The target is a peptidase family U32 C-terminal domain-containing protein, or possibly one domain of it. Its site spans several strands, a short helical stretch and polar loops.

Target sequence: MSGNRIGKVTHYFDRISVAVLELTDKIRVGDTLHFLGHATDFKQEVKSLQIEHQNVDEARPGQDVALKVAQKVHPNDAVFKITGEEL

Starting antibody Fv: VH: EVQLVESGGGVVQPGRSLRLSCAASGFTDNDDGMHWVRQAPGKGLEWVAVIWLRSGNKYYADSVKGRFTISRDNSKSTLYLQMNNLRAEDTAVYYCARDGDSELSKYFLKAGGFEYWGQGTLVTVSS VL: QSVLTQPPSVSAAPGQKVTISCSGSSSNSDDYLFSWYQQLPGTAPKLLIYDDDERPSGIPDRFSGSKSGTSATLGITGLQTGDEADYYCGTSAWGSENYVFGGGTKLTVL

Predicted starting complex, target first:
Amino acid sequence: MSGNRIGKVTHYFDRISVAVLELTDKIRVGDTLHFLGHATDFKQEVKSLQIEHQNVDEARPGQDVALKVAQKVHPNDAVFKITGEEL
Amino acid sequence: EVQLVESGGGVVQPGRSLRLSCAASGFTDNDDGMHWVRQAPGKGLEWVAVIWLRSGNKYYADSVKGRFTISRDNSKSTLYLQMNNLRAEDTAVYYCARDGDSELSKYFLKAGGFEYWGQGTLVTVSS
Amino acid sequence: QSVLTQPPSVSAAPGQKVTISCSGSSSNSDDYLFSWYQQLPGTAPKLLIYDDDERPSGIPDRFSGSKSGTSATLGITGLQTGDEADYYCGTSAWGSENYVFGGGTKLTVL
């Protein structure tokens, strides 16, 4: 198992490699996320988060959050938070 | 028609205050940023401040932080710049500007560029 | 905070092509979405290019933008005497809350 599901991708801006997430659980800068969908399978560390043009250290359910992603993602790709476990 | 019109510039002594206004008309949404940009005589453009219309979040250039306050009056579609403790280096033409329509702004990301500009208002800070 | 570097001046004859460069200081090229502005003498700036290479309505296609690495380039073809102006690049880099302009480039059409 790839950790706790924390949300899904809702949008992707290809020009700046930024994904927008809808969250069901909180995430923080420093967390490792696993993006998983039909054409998507990779992990990355959260290095920055933005909400409403503001850099934040944490995002919670009900907030639309944006972050840079290392690979292309697609709407409805699942997102998991990994808690020290390797896949 | 989209229009931005600045007013309130003038000559003031160092240490005094001045409030600039920008009347905005013809805009159909509030997902954009409204900005102040200044240009000292014979110099380049310097970004001063932004207010993001949807969130109300405000950001300032380091050169004016703590002295200038950006704000708006929603009932009149007016942007303000309150300038306190003015210095000679604040002498410039002050423009108000607005981000263009962008899909990025509905997700609260950076805007693409300033599509709309006013004509500018001159502020001179001199003894 | 980003610093955007532009050449102070460029020149070319009517009908020719000119390019104007804009270099960011960040090592991450996809932090930047560049805009370009034209400022004719005595007037407010005018947006020529946004999102690196997009033109607002009313901007002729002889103005073009591109990005390579952390640098942006404005291209102007078929130069006209009315293109004589100052040109500024600008960006709000990812992770920054501020906007920044380059120092400006004076274009002379000889």
């Amino acid at each position: 198992m790839s950790g706790n599901r924390i949300g899904k991708v809702t949008h992707y801006f290809d020009r700046i490699s930024v994904a927008v997430l809808e969250l069901t659980d909180k995430i923080r800068v420093g967390d490792t996320l696993h993006f998983l969908g039909h054409a998507t399978d990779f992990k990355q560390e959260v290095k920055s988060l933005q909400i409403e043009h503001q850099n934040v250290d944490e995002a919670r359910p009900g907030q639309d959050v944006a972050l840079k992603v290392a690979q292309k993602v697609h709407p409805n790709d699942a997102v998991f938070k990994i808690t020290g476990e390797e896949l | 028609e989209v229009q931005l019109v600045e007013s309130g510039g003038g000559v003031v002594q160092p240490g005094r205050s001045l409030r600039l206004s920008c009347a905005a008309s013809g805009f159909t949404d509030n997902d954009d940023g409204m900005h102040w940009v200044r240009q000292a005589p014979g110099k380049g453009l310097e970004w001063v401040a932004v207010i993001w219309l949807r969130s109300g979040n405000k950001y300032y250039a380091d050169s004016v932080k703590g002295r200038f306050t950006i704000s708006r009056d929603n009932s009149k579609s007016t942007l303000y710049l309150q300038m306190n403790n003015l210095r000679a280096e604040d002498t410039a033409v002050y423009y108000c500007a607005r981000d263009g329509d962008s899909e990025l702004s509905k997700y609260f990301l950076k805007a693409g560029g300033f599509e709309y500009w006013g004509q500018g208002t001159l502020v001179t800070v001199s003894s | 905070q980003s610093v955007l570097t532009q050449p102070p001046s460029v020149s070319a004859a009517p009908g020719q092509k000119v390019t104007i460069s804009c270099s960011g200081s960040s090592s991450n090229s996809d932090d930047y979405l560049f805009s370009w502005y034209q400022q004719l003498p005595g007037t407010a700036p005018k947006l020529l290019i946004y999102d690196d290479d997009e033109r607002p309505s009313g901007i002729p296609d002889r103005f073009s933008g591109s990005k390579s690495g952390t640098s942006a380039t404005l291209g102007i073809t078929g130069l006209q005497t009315g293109d004589e102006a100052d040109y500024y690049c600008g960006t709000s880099a990812w992770g920054s809350e501020n906007y920044v302009f380059g120092g400006g480039t004076k274009l002379t059409v000889l």

Binder residues carry H: (heavy chain) or L: (light chain), while target residues have no prefix. Numbering is sequential along each chain. All structures and binding effects here come from computation rather than experiment.

Initially, CDR-H2 meets Glu52 and His53, CDR-H3 reaches from there to Phe13, and the light chain covers the surface around Arg15, Val18 and Lys68. Each candidate modifies the running best, beginning with this design.

## Candidate 1

Which direction does binding move with H:N57V?

Prediction: Upward. In CDR-H2, H:Asn57 hydrogen-bonds to the Glu52 backbone, whereas valine rests against Gln54. Compact nonpolar packing apparently outweighs the lost bond, and this becomes the running best.

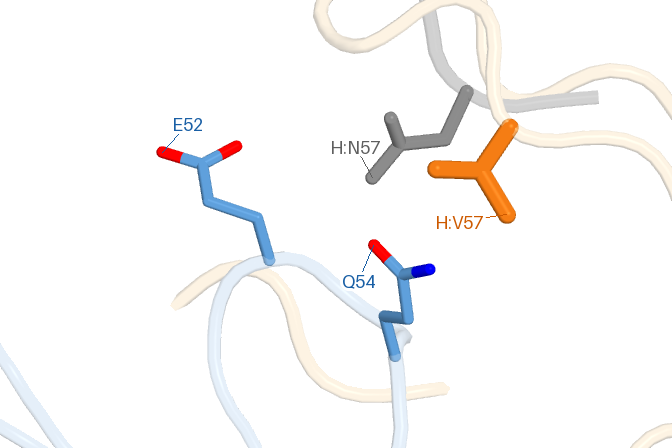
H:N57V, with the old side chain gray, the new one orange, and target residues Glu52 and Gln54 blue. Each close-up shows one of several predicted models, with close polar atoms joined by dashes; the text follows the consensus of the predictions, so the two can differ.

## Candidate 2

Does H:F108V/H:A111T reduce affinity for the target?

Prediction: No, it stays about level. In CDR-H3, H:Phe108 only grazes His53, and valine only brushes Val18, Gln50, His53 and Ala66. Neither residue at H:111 makes a lasting contact. Trading marginal contacts may explain the tie, and neither change is kept.

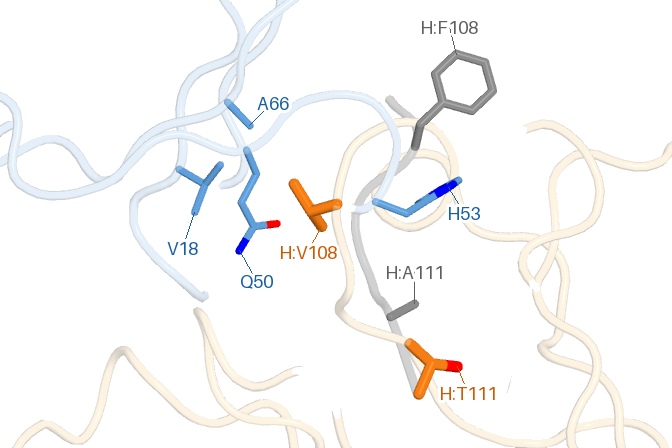
H:F108V/H:A111T near Val18, Gln50, His53 and Ala66, with the old binder overlaid on the new pose.

## Candidate 3

What is the verdict on L:D30N: tighter, looser or the same binding?

Prediction: About the same. In the running best, CDR-L1's L:Asp30 has no stable partner, while asparagine hydrogen-bonds to Ser17 and Lys68. The contacts do not explain why this brings no gain. Aspartate stays.

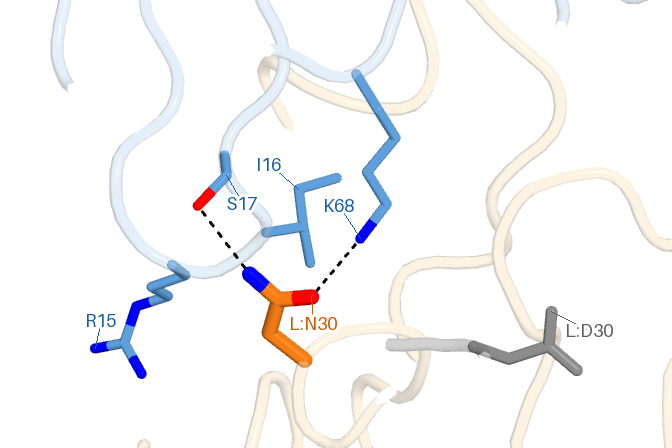
L:D30N near Ser17 and Lys68, with the old binder overlaid on the new pose.

## Candidate 4

Could you say whether H:E103Y/H:Y107N is favourable for binding?

Prediction: No, highly unfavourable. Both original CDR-H3 residues lie against Phe13. The candidate cannot be placed reliably on the target, so its contacts are unknown. Losing the aromatic ring at H:107 may matter, but neither change is isolated, and both are dropped.

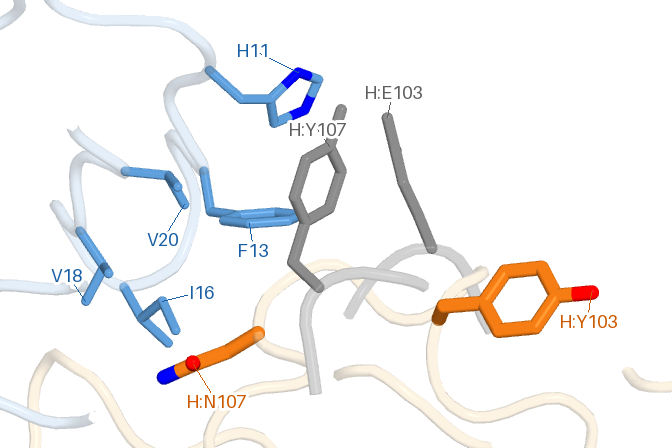
H:E103Y/H:Y107N near His11, Phe13 and Val20, with the candidate overlaid on the earlier pose.

## Candidate 5

Suppose H:V57L/L:G95P is introduced. What happens to binding?

Prediction: It probably weakens sharply. H:Val57 touches Gln54, and the backbone of L:Gly95 in CDR-L3 hydrogen-bonds to Asn55. No dependable arrangement emerges for the candidate. Proline might distort the loop, or leucine might crowd its neighbours. Neither is kept.

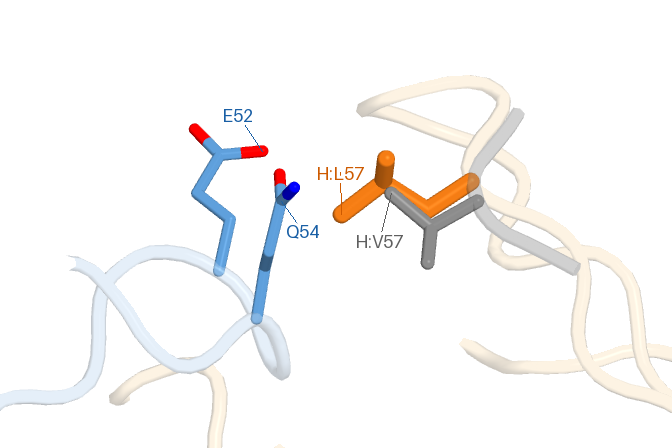
H:V57L beside Glu52 and Gln54.

## Candidate 6

Does H:L104R/H:K110L cost us anything in binding?

Prediction: No, it gains binding. In CDR-H3, H:Leu104 contacts Phe13 and Ile16, and arginine retains only Phe13. H:Leu110 now covers Ile16, where lysine had no steady partner. Elsewhere, H:Ser55 gains packing with Glu52 and H:Phe108 with Gln50. Pairing two hydrophobic side chains plausibly helps, although the changes share the credit. Both enter the running best.

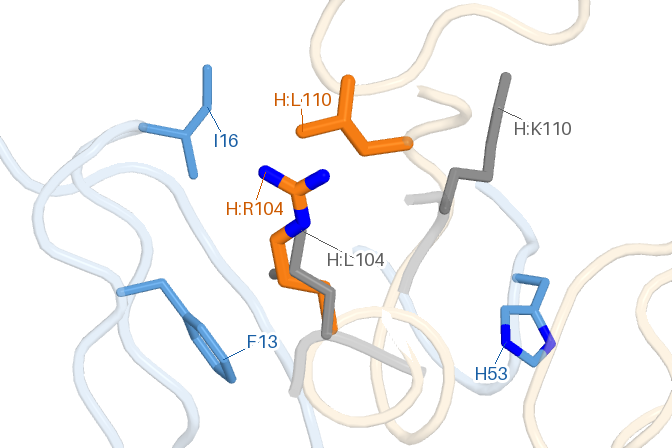
H:L104R/H:K110L with Phe13, Ile16 and His53.

## Candidate 7

Which direction does binding move with H:F108P?

Prediction: Steeply downward. H:Phe108 by now nestles among Phe13, Ile16, Val18, Gln50 and Ala66. Proline instead meets Glu52 and the His53 backbone, while H:Ser55, H:Val57 and H:Ser105 lose contacts with His53. Its rigid ring probably reshapes CDR-H3, and the change is dropped.

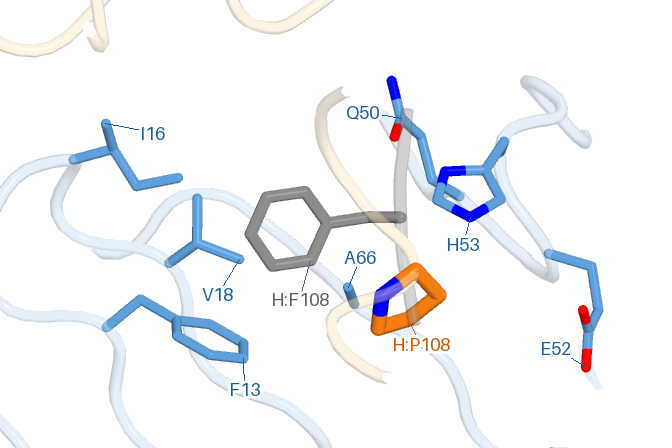
H:F108P with Phe13, Ile16, Val18, Glu52 and His53.

## Candidate 8

Does H:F108M/L:W94H reduce affinity for the target?

Prediction: Yes, it does. Methionine keeps Phe13, Ile16 and Val18 but gives up Gln50 and Ala66. In CDR-L3, histidine loses tryptophan's packing against Ala66 and Lys68, and hydrogen-bonds to Gln50 instead of Ser48. New heavy-chain backbone bonds and a salt bridge to Glu52 seem not to repay the reduced coverage. The running best stands.

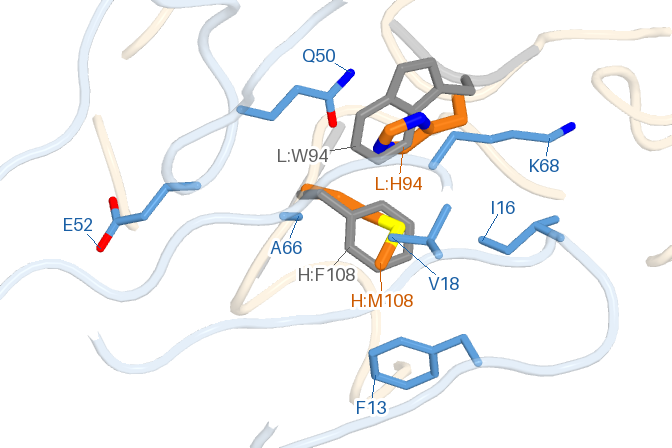
H:F108M/L:W94H with Phe13, Val18, Gln50, Glu52, Ala66 and Lys68.

## Candidate 9

What is the verdict on H:Y107V: tighter, looser or the same binding?

Prediction: Looser. H:Tyr107 spans His11, Phe13, Val20 and Asp64, and hydrogen-bonds to His11. Valine retains only Val20, adding a backbone bond to Glu52. It appears too small for this broad patch, so tyrosine stays.

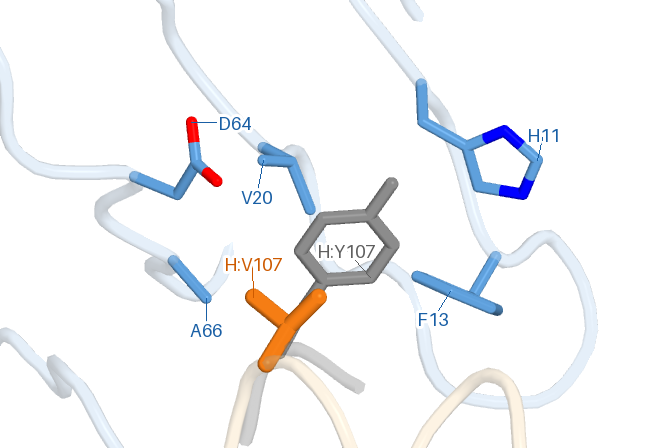
H:Y107V with His11, Phe13, Val20 and Asp64.

## Candidate 10

Could you say whether H:S105N/H:F108V is favourable for binding?

Prediction: Yes, favourable. In CDR-H3, asparagine preserves serine's backbone bond to His53, while valine keeps only Phe13 among phenylalanine's partners. L:Asp30 gains a backbone bond to Kys68's side of the site, at Lys68 itself, and H:Tyr107 loses its hydrogen bond to His11. These contacts do not readily explain the gain. H:F108V also appears in candidate 2, but in a different setting, so neither change earns sole credit. Both join the running best.

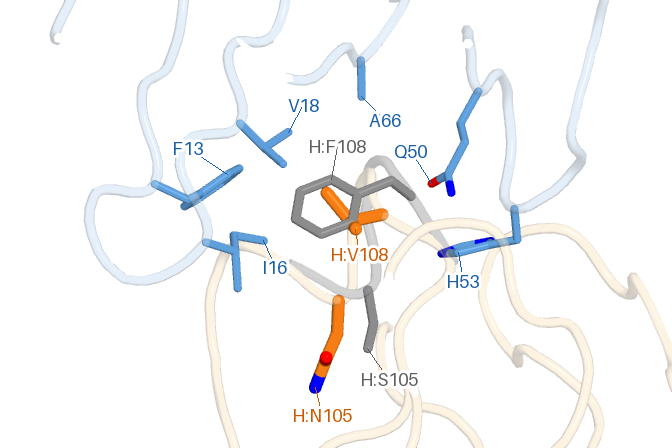
H:S105N/H:F108V with Phe13, Ile16, Val18 and His53.

## Candidate 11

Suppose H:S55Y/H:L110E is introduced. What happens to binding?

Prediction: It probably weakens greatly. In CDR-H2, tyrosine lies against Glu52 and His53 but lacks serine's hydrogen bond to His53. Glutamate only skims Ile16 and Gln50, replacing leucine's packing against Ile16. A charge beside a hydrophobic residue and extra bulk at the loop could both hurt. Neither change is kept.

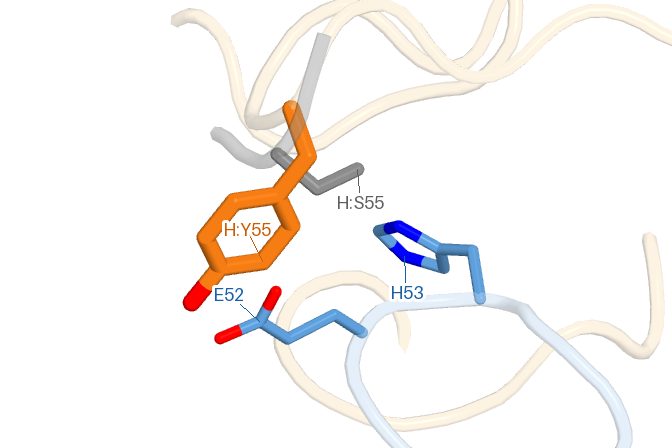
H:S55Y beside Glu52 and His53.

## Candidate 12

Does H:Y107W/L:G95T cost us anything in binding?

Prediction: Yes, much binding is lost. Tryptophan trades His11 for Ala66, while threonine preserves glycine's backbone bond to Asn55. H:Ser55 and H:Asn105 lose their bonds to His53, although H:Val108 gains one. Added bulk at either position may shift the loops, and the pair is dropped.

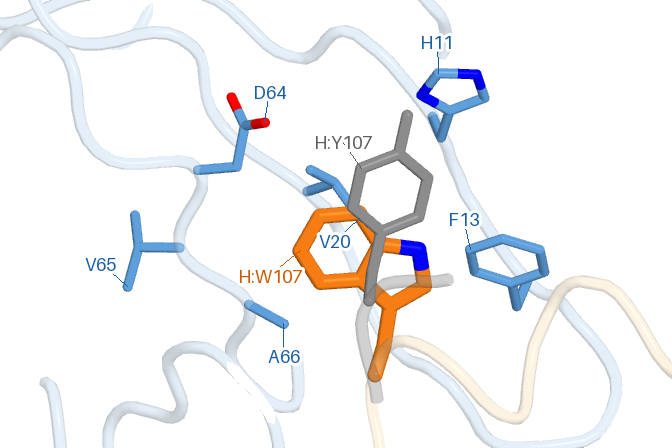
H:Y107W with His11, Phe13, Val20, Asp64 and Ala66.

## Candidate 13

Which direction does binding move with L:D51A?

Prediction: Far downward. In CDR-L2, L:Asp51 sits against Arg15 and makes a backbone hydrogen bond to it, whereas alanine hardly reaches it. Removing the carboxylate likely also weakens the acidic surroundings that suit this positive side chain. Aspartate stays.

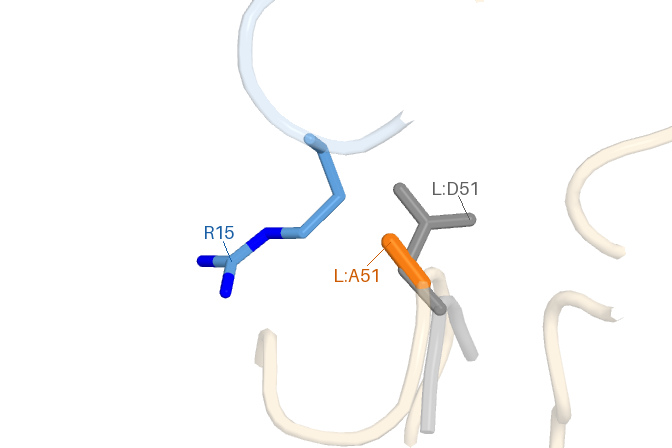
L:D51A beside Arg15.

## Candidate 14

Does H:Y59H/H:L110G reduce affinity for the target?

Prediction: Yes, it does. In CDR-H2, histidine keeps tyrosine's hydrogen bond to the His53 backbone. Glycine loses leucine's hold on Ile16, H:Tyr107 slips off His11 and Asp64, and H:Arg104 approaches the like-charged Arg15. Lost packing and repulsion are plausible causes, though the two changes cannot be separated. Neither is kept.

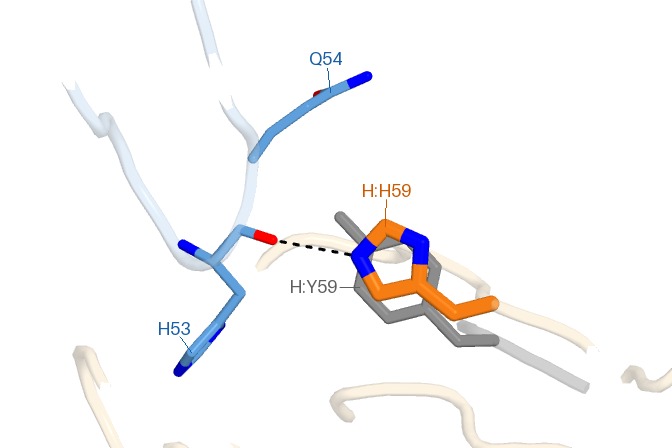
H:Y59H beside His53 and Gln54.

## Candidate 15

What is the verdict on H:L109P/L:G95I: tighter, looser or the same binding?

Prediction: Much looser. In CDR-H3, H:Leu109 touches His53 and bonds through its backbone to Gln50. Proline, which has no backbone NH, touches both but loses the bond. Isoleucine forfeits glycine's bond to Asn55 and makes only glancing contacts. These losses may outweigh a new bond from L:Glu97 to Asn55, and the running best stands.

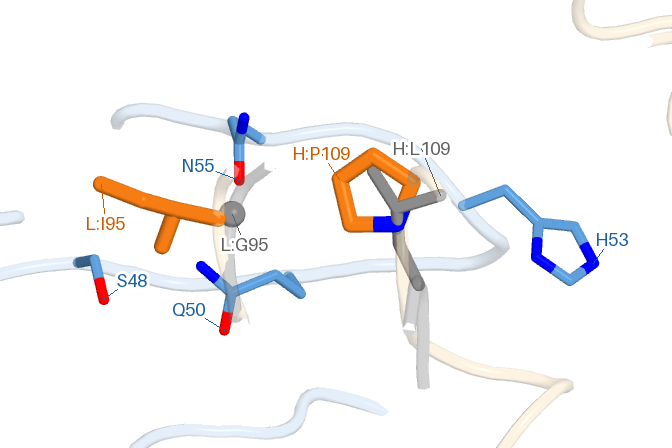
H:L109P/L:G95I with Ser48, Gln50, His53 and Asn55.

## The overall best

Candidate 10 is the overall best, carrying H:N57V/H:L104R/H:S105N/H:F108V/H:K110L. It is predicted to bind far better than the starting design, and its interface is modelled with confidence.

Final sequence: VH: EVQLVESGGGVVQPGRSLRLSCAASGFTDNDDGMHWVRQAPGKGLEWVAVIWLRSGVKYYADSVKGRFTISRDNSKSTLYLQMNNLRAEDTAVYYCARDGDSERNKYVLLAGGFEYWGQGTLVTVSS VL: QSVLTQPPSVSAAPGQKVTISCSGSSSNSDDYLFSWYQQLPGTAPKLLIYDDDERPSGIPDRFSGSKSGTSATLGITGLQTGDEADYYCGTSAWGSENYVFGGGTKLTVL

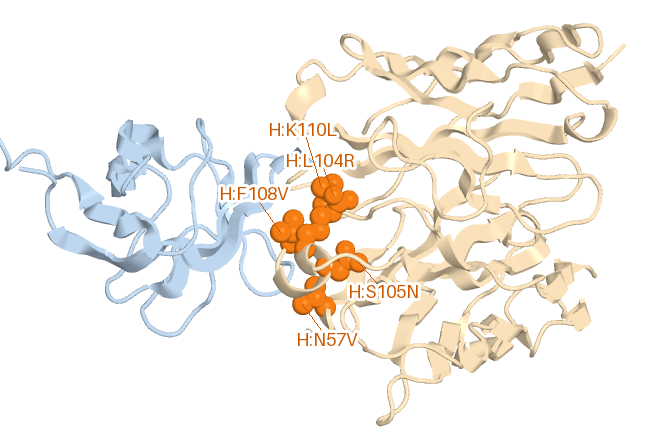
The final complex, with the target pale blue, the binder pale orange and side chains that differ from the start as orange spheres.

## What this target wants

The predictions favour nonpolar cover for the target's hydrophobic residues: tyrosine at H:107 over Phe13 and Val20, leucine at H:110 on Ile16, and tryptophan at L:94 across Val18, Ala66 and Leu67. At H:108, valine suffices alongside H:Asn105.

They also favour acidic partners for the basic residues, with L:Asp51, L:Asp53 and L:Glu54 around Arg15, and L:Asp31 at Lys68. Along the loop from Gln50 to Asn55, they favour compact H:Ser55 and H:Val57, plus backbone hydrogen bonds from H:Asn105, H:Leu109 and L:Gly95.

Single changes argue against proline at H:108 and against trimming H:Tyr107 or L:Asp51. Paired changes suggest, less firmly, avoiding bulk at H:55, proline at H:109, glutamate or glycine at H:110, a smaller ring at L:94, and replacement of L:Gly95.